# Side-chain swaps in a minibinder against a Campylobacter CZB domain-containing protein

The target was a CZB domain-containing protein from Campylobacter, possibly a single domain of it.

Target sequence: MNFSDKFSNLISEARSTNANAVDIASEAFVSLAKLDHIAFKLNGYKEIFAKSNKALADHFSCRLGKWLAGTGKERFGQSRSFLNINEPHQNVHENMNSAIQIASTEDVANKAMQHKIAEKCKTAEIASLRLFEVFKTMIAESHQAQTQQTQA

Starting minibinder sequence: MEEEIEEIIKELEELNKILKKKKSKEALEVMKAAIKDALEALKILPSKKKLEFIEKLEKIIKSMKEIFKDEPKDEKLEMLEKEAKELKKKNQ

In silico complex, binder last:
């Protein structure tokens, strides 16, 4: 076995290790993004009760939003589900911020206001569930694509 | 919300098993951030399962420390372990 063969084997192993490392980190990022949005909603409820009028981040400026514009697009941009992330993601941010704004400007004893806030929070929770389901589908599509490439 | 956190902790447990088989510094960094966010969420979450979730996170942190035991001490992991222990104490 000559030096060239040994060198080629080392490069192949390094590339395989690096590819697996990126896949694991990208799947871990999806778990992180879910936790970020659970924390986002919990902070939203805190601001609602405090009547703080403190807007939370929009969906472009959060960690998920930045990832979707960069590394996430590189890793998952070919997934059919990738484009389906934006709408539920935006809805989580916008409905929580709308609820915060309503709570900050209206009398808490006003039942119409209470219903508006509750409706915004419910919409945000539904969007959060849809966001998480899109992530699940996206990961599954990624695994299926890898299996098909290996067998082809 | 409780069910979502439980599912995500199960995801982190599975990722930790993969990390045991094949170390990844990039995955380690992302998992540390995820554990931090989980502990922060648990500080606020009104749940009967809070102690169980904290204990599962503590086990994951300890496993990650063991996986990387031959490398320089990871100060973030040490801090996360202390945070988990303190939060566990507050909820006993």
């Amino acid at each position: 076995m000559n030096f060239s063969d040994k060198f080629s084997n080392l490069i192949s192993e390094a590339r395989s290790t690096n590819a697996n490392a990126v896949d694991i980190a990208s799947e871990a990022f999806v778990s992180l993004a879910k936790l970020d949005h659970i924390a986002f909603k919990l902070n939203g409820y805190k601001e609602i009760f405090a009547k703080s009028n403190k807007a939370l981040a929009d969906h472009f400026s959060c960690r998920l939003g930045k990832w979707l514009a960069g590394t996430g697009k590189e890793r998952f941009g070919q997934s059919r589900s990738f484009l389906n992330i934006n709408e539920p993601h935006q809805n989580v941010h916008e409905n929580m911020n709308s609820a915060i704004q309503i709570a900050s400007t209206e009398d808490v004893a006003n039942k119409a206001m209470q219903h508006k806030i509750a409706e915004k929070c419910k919409t945000a929770e539904i969007a959060s569930l849809r966001l998480f389901e899109v992530f699940k589908t996206m990961i599954a599509e990624s695994h299926q694509a890898q299996t098909q490439q290996t067998q082809a | 919300m409780e069910e979502e956190i439980e599912e995500i902790i199960k995801e982190l447990e599975e990722l930790n098993k993969i990390l045991k088989k094949k170390k990844s510094k990039e995955a380690l960094e992302v998992m540390k951030a995820a554990i931090k966010d989980a502990l922060e969420a648990l500080k606020i979450l009104p749940s009967k399962k809070k102690l169980e979730f904290i204990e599962k996170l503590e086990k994951i942190i300890k496993s990650m420390k063991e996986i990387f035991k031959d490398e320089p001490k990871d100060e973030k992991l040490e801090m996360l372990e202390k945070e988990a222990k303190e939060l566990k104490k507050k909820n006993q």

All structures and binding effects described here were computed, and none was measured.

## A27L

A27L was predicted to impair binding severely relative to the starting design, the initial baseline. Binder Ala27, in helix 2, had rested against target Ile24 and Ala25, but the leucine variant could not be placed reliably on the target. The site probably lacked room for a larger side chain.

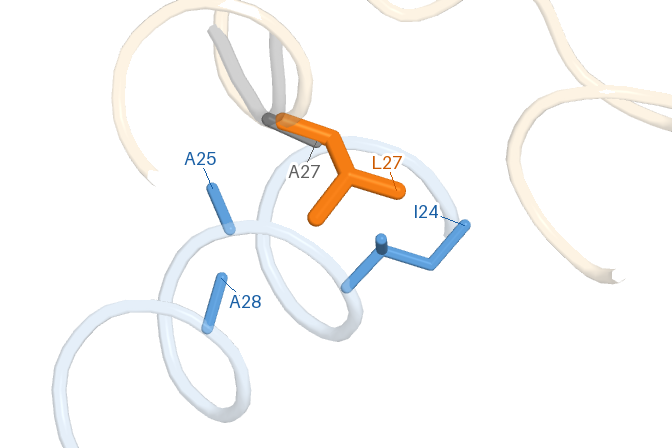
A27L overlaid on the earlier pose near target Ile24, Ala25 and Ala28, with the old side chain gray, the new one orange and target residues blue. These views use one predicted model apiece and draw its polar contacts as dashes; only those that persist from model to model count as bonds in the text.

## E26Y

The predicted effect of E26Y was strongly negative. Glu26, in binder helix 2, had lain against target Ala25. Tyrosine removed the charge and added a rigid ring, but without a dependable model of the complex, neither change could be singled out.

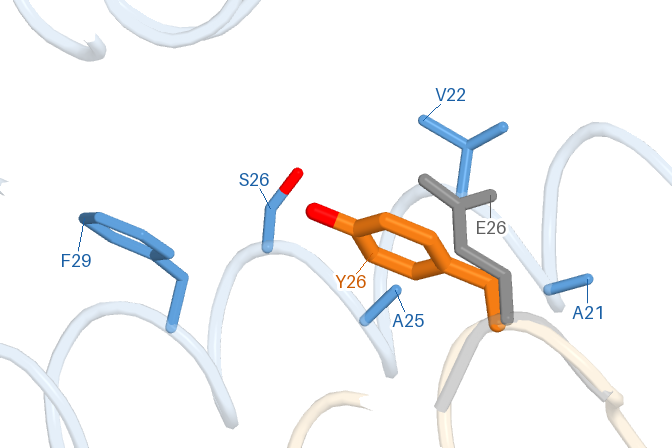
E26Y overlaid on the earlier pose near target Ala21, Val22, Ala25, Ser26 and Phe29.

## I8Y/K22E/S24F/E26V

Predicted affinity was far lower with I8Y/K22E/S24F/E26V, and the binding mode became uncertain. In the binder, Ile8 of helix 1 had contacted target Ser31, Lys34 and Leu35, and Glu26 had met target Ala25. Loop residues Lys22 and Ser24 had touched target Thr17 and grazed target Ala21, respectively. The new rings may have crowded the interface, although no swap was isolated.

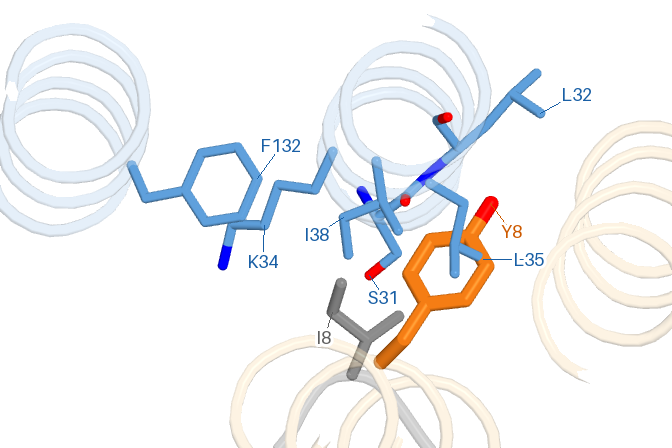
I8Y overlaid on the earlier pose near target Ser31, Lys34, Leu35 and Ile38.

## A34G

A34G was predicted to be damaging. Ala34 of binder helix 2 had sat against target Leu32, whereas glycine only brushed Leu32 and Leu35. A new contact between binder Ala41 and target Ala39 did not compensate. Losing the methyl group probably loosened the hydrophobic fit, and glycine also tends to destabilize helices.

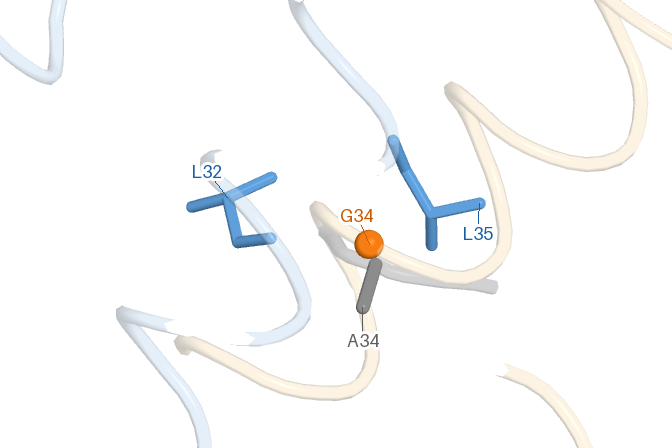
A34G beside target Leu32 and Leu35.

## I18K

I18K was predicted to improve binding and became the baseline. Ile18, in binder helix 1, had contacted target Ile24. Lysine kept that contact and added a salt bridge to target Glu27. Its hydrocarbon stem and charged tip apparently suited a site where nonpolar and acidic residues adjoined.

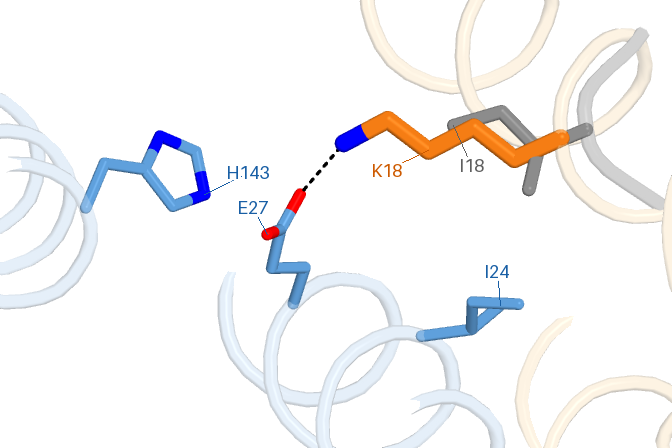
I18K beside target Ile24, Glu27 and His143.

## L12I

L12I left predicted affinity essentially unchanged and was not retained. This position in binder helix 1 exchanged a glancing contact with target Ser31 for an equally faint one with Leu35, suggesting that neither isomer contributed much to the interface.

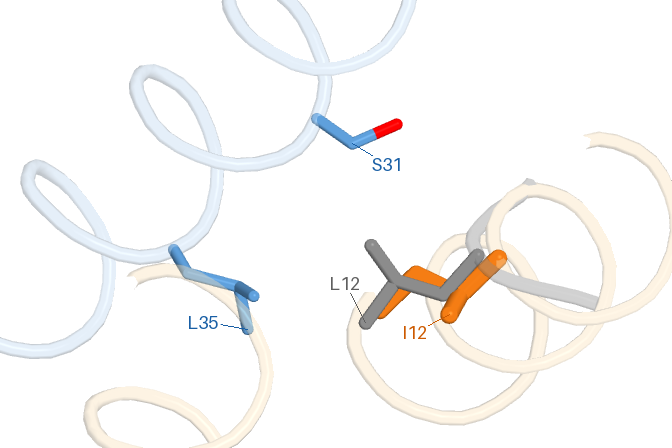
L12I beside target Ser31 and Leu35.

## I5V/K18R/V30N/A38I

Together, I5V/K18R/V30N/A38I were predicted to impair binding greatly. In binder helix 1, Val5 nearly lost the contact isoleucine had made with target Ile38, while Arg18 preserved lysine's interactions. In helix 2, Ile38 touched target Leu35 as alanine had. Binder Asn30 kept valine's contacts with target Ala28 and Phe29 and hydrogen-bonded to the Ala25 backbone, but lost Leu32.

Binder Glu4 gained a contact with target Ile38 and a hydrogen bond to Ser128, and binder Glu7 formed a salt bridge with target Lys34. Poorer hydrophobic packing may have outweighed these gains, but no individual swap could be blamed.

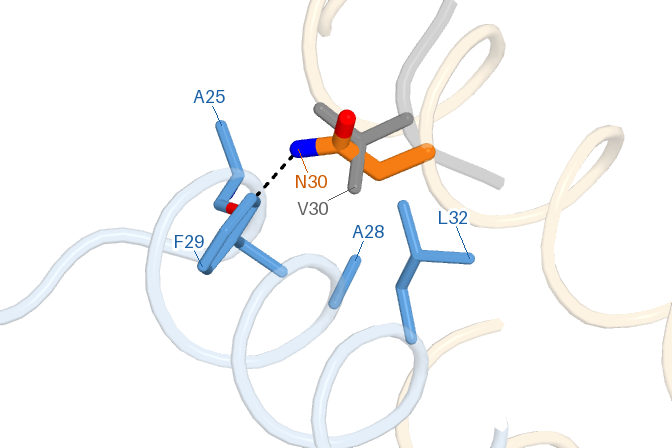
V30N beside target Ala25, Ala28, Phe29 and Leu32.

## L15I

L15I was predicted to be tolerated without benefit, so the baseline stood. Both isomers at this site in binder helix 1 lay against target Glu27 and Ala28, and binder Met31 additionally reached Ala28. The branching of the side chain seemed to matter little.

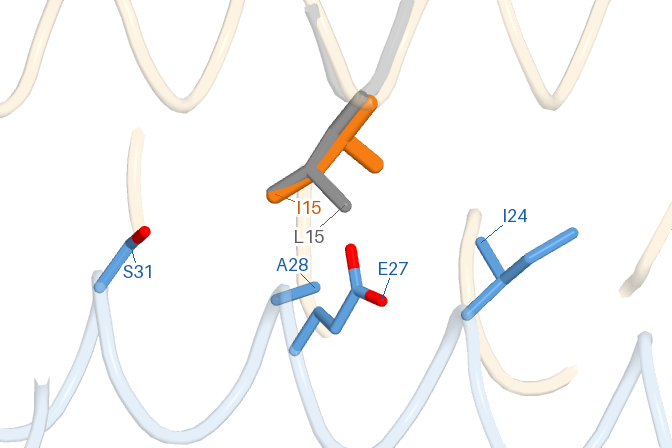
L15I beside target Ile24, Glu27, Ala28 and Ser31.

## V30Y

Predicted affinity was higher with V30Y, which was carried forward. Binder Tyr30 kept valine's contacts with target Ala28, Phe29 and Leu32 and extended to Ala25, while binder Glu26 gained a salt bridge with target Arg75. The ring fitted this nonpolar patch, but that did not establish the extra coverage as the cause of the gain.

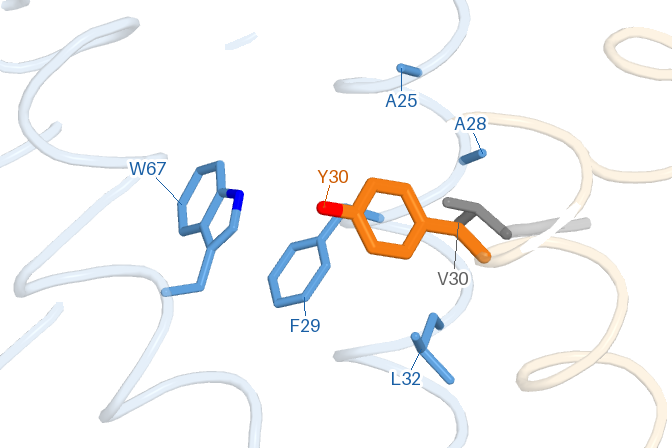
V30Y beside target Ala25, Ala28, Phe29, Leu32 and Trp67.

## A33M

The predicted effect of A33M was neutral, and alanine was kept. Methionine, in binder helix 2, preserved the contact with target Leu32 and also reached Arg63. There appeared to be room for a long, flexible side chain but little reward for it.

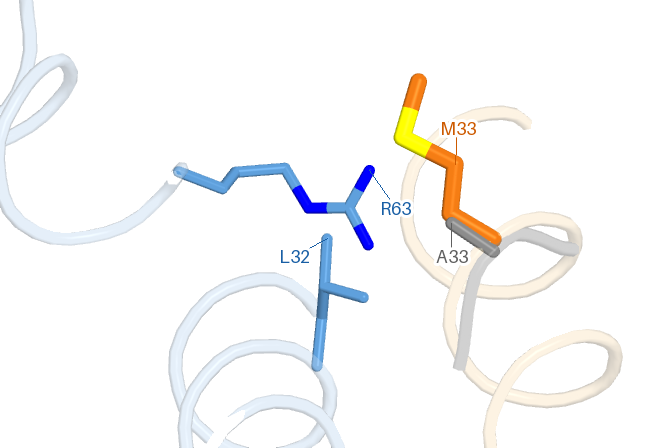
A33M beside target Leu32 and Arg63.

## I8V/K22E/D37L/L45Y

The combination I8V/K22E/D37L/L45Y was predicted to be advantageous and became the baseline. Binder Val8 retained isoleucine's contacts, while Glu22 only skimmed target Thr17, which lysine had contacted, along with Ala21 and Ile24. In binder helix 2, Leu37 stayed against target Leu35 and Asp36, shedding both aspartate's salt bridge with Arg63 and its proximity to the like charge of Asp36.

Unlike the leucine it replaced, the binder's loop residue Tyr45 steadily contacted target Leu42, which binder Ile44 no longer did. Binder Glu4 gained contacts with target Ile38 and Leu129 and a hydrogen bond to Ser128. Relief of charge repulsion was a plausible contributor, but the gain belonged to the swaps as a group.

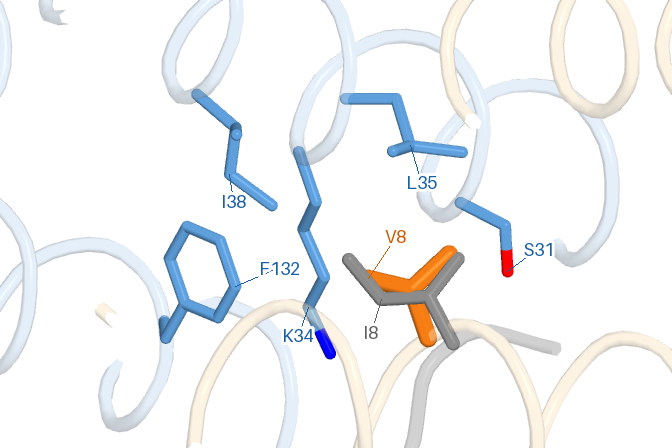
I8V beside target Ser31, Lys34, Leu35, Ile38 and Phe132.

## Y30R

Y30R was predicted to leave binding about the same and was not adopted. Binder Arg30 kept tyrosine's contacts with target Ala28, Phe29 and Leu32 and hydrogen-bonded to the Ala25 backbone, while binder Glu22 settled against target Thr17. An aromatic ring therefore seemed dispensable here.

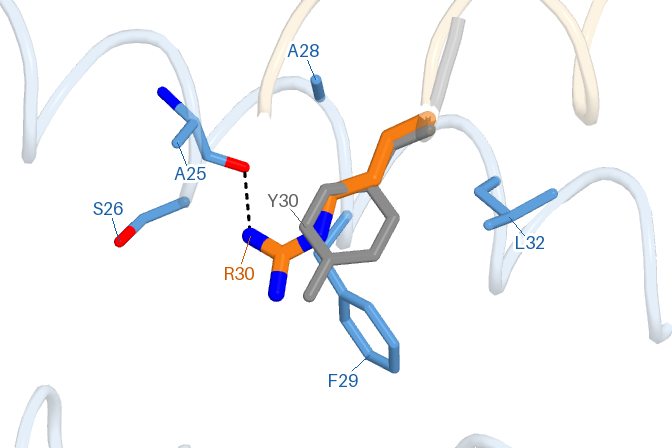
Y30R beside target Ala25, Ala28, Phe29 and Leu32.

## E7D/K18A/E26P/L37G

With E7D/K18A/E26P/L37G, the predicted effect was sharply negative, and no trustworthy binding arrangement emerged. Binder Glu7 and Lys18 had formed salt bridges with target Lys34 and Glu27, respectively. Binder Glu26 had touched target Ala25, and binder Leu37 had met target Leu35 and Asp36. Shortening the salt-bridging residues and putting proline and glycine into helix 2 could each have contributed.

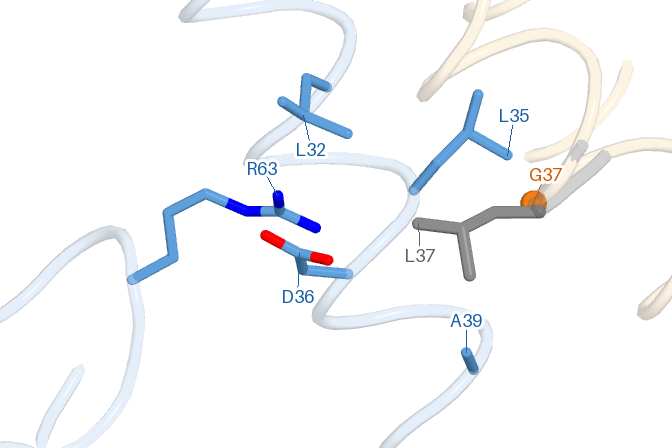
L37G overlaid on the earlier pose near target Leu32, Leu35, Asp36 and Arg63.

## A41T

Predicted affinity hardly changed with A41T, leaving the baseline in place. Ala41 of binder helix 2 had only grazed target Ile38 and Leu42. Threonine made firmer contact with Leu42, but apparently added too little to matter.

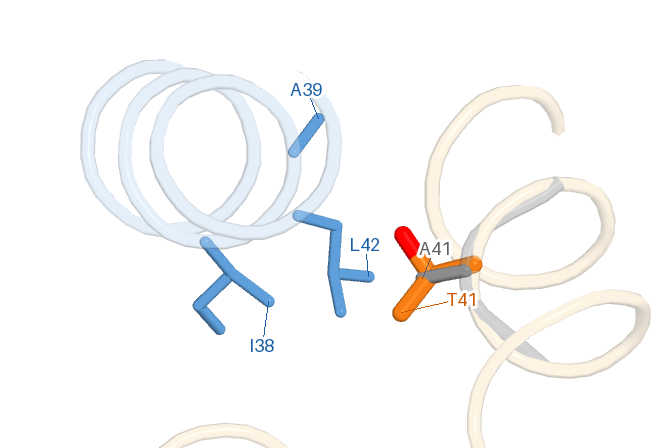
A41T beside target Ile38, Ala39 and Leu42.

## M1L/E7V/E11L/A27G

M1L/E7V/E11L/A27G was predicted to be highly damaging, and the variant could not be positioned with any certainty. The binder's terminal Met1 had contacted target Ile38, Lys41, Leu42 and Tyr45. In binder helix 1, Glu7 and Glu11 had paired with target Lys34, and Glu11 had also hydrogen-bonded to Ser31. Nonpolar replacements could make none of these bonds, and glycine removed the binder methyl group facing target Ile24 and Ala25. The cost of each swap remained unresolved.

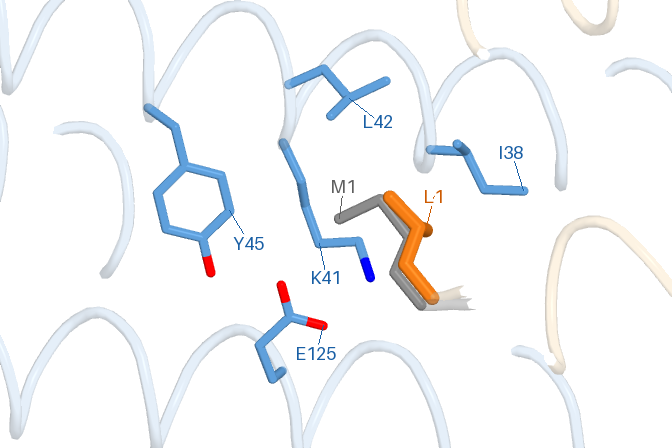
M1L overlaid on the earlier pose near target Ile38, Lys41, Leu42 and Tyr45.

## Y30S

Y30S was predicted to be tolerated, with no clear change, and tyrosine was retained. Of the target residues tyrosine had touched, binder Ser30 reached only Ala28. Since serine did about as well in this background, contact area did not explain the earlier advantage of tyrosine over valine.

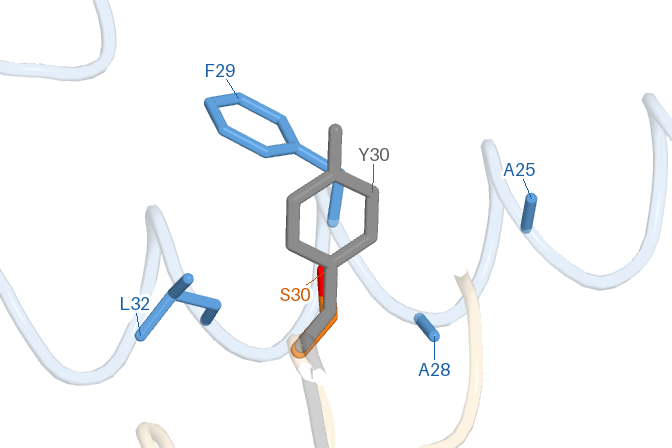
Y30S beside target Ala25, Ala28, Phe29 and Leu32.

## I8V/I18K/K22E/V30Y/D37L/L45Y and the target's preferences

The best design overall carried I8V/I18K/K22E/V30Y/D37L/L45Y. Its predicted affinity was far higher than that of the starting design, and its interface was modelled with confidence.

Final sequence: MEEEIEEVIKELEELNKKLKKEKSKEALEYMKAAIKLALEALKIYPSKKKLEFIEKLEKIIKSMKEIFKDEPKDEKLEMLEKEAKELKKKNQ

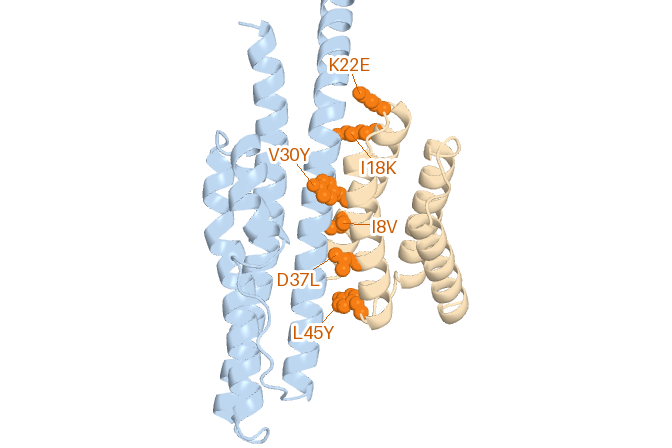
The whole final complex, with the target pale blue, the binder pale orange and side chains that differ from the start as orange spheres.

The predictions favored a largely nonpolar interface along the target helix from Ile24 to Tyr45, supported by complementary charges. Binder Met1, Ile5, Val8, Leu15, Leu37, Ala38 and Tyr45 supplied hydrophobic contacts, although most were never tested alone. Alanine was preferred to leucine at binder position 27, facing target Ile24 and Ala25, and to glycine at position 34, facing target Leu32.

Among charged binder residues, the best evidence supported Lys18, which spanned target Ile24 and Glu27. The final model also paired binder Glu4 with target Lys41, and binder Glu7 and Glu11 with target Lys34. An uncharged residue opposite target Asp36 was favored only as part of a combination.

Binder positions 12, 15, 33 and 41 accepted the alternatives tried, and position 30 accepted tyrosine, arginine or serine, so additional contact did not by itself raise predicted affinity. The predictions argued against extra bulk at position 27, glycine at 34 and tyrosine in place of Glu26. Less directly, they discouraged removing the salt bridges to target Lys34 and Glu27 or adding helix-breaking residues to the binding face.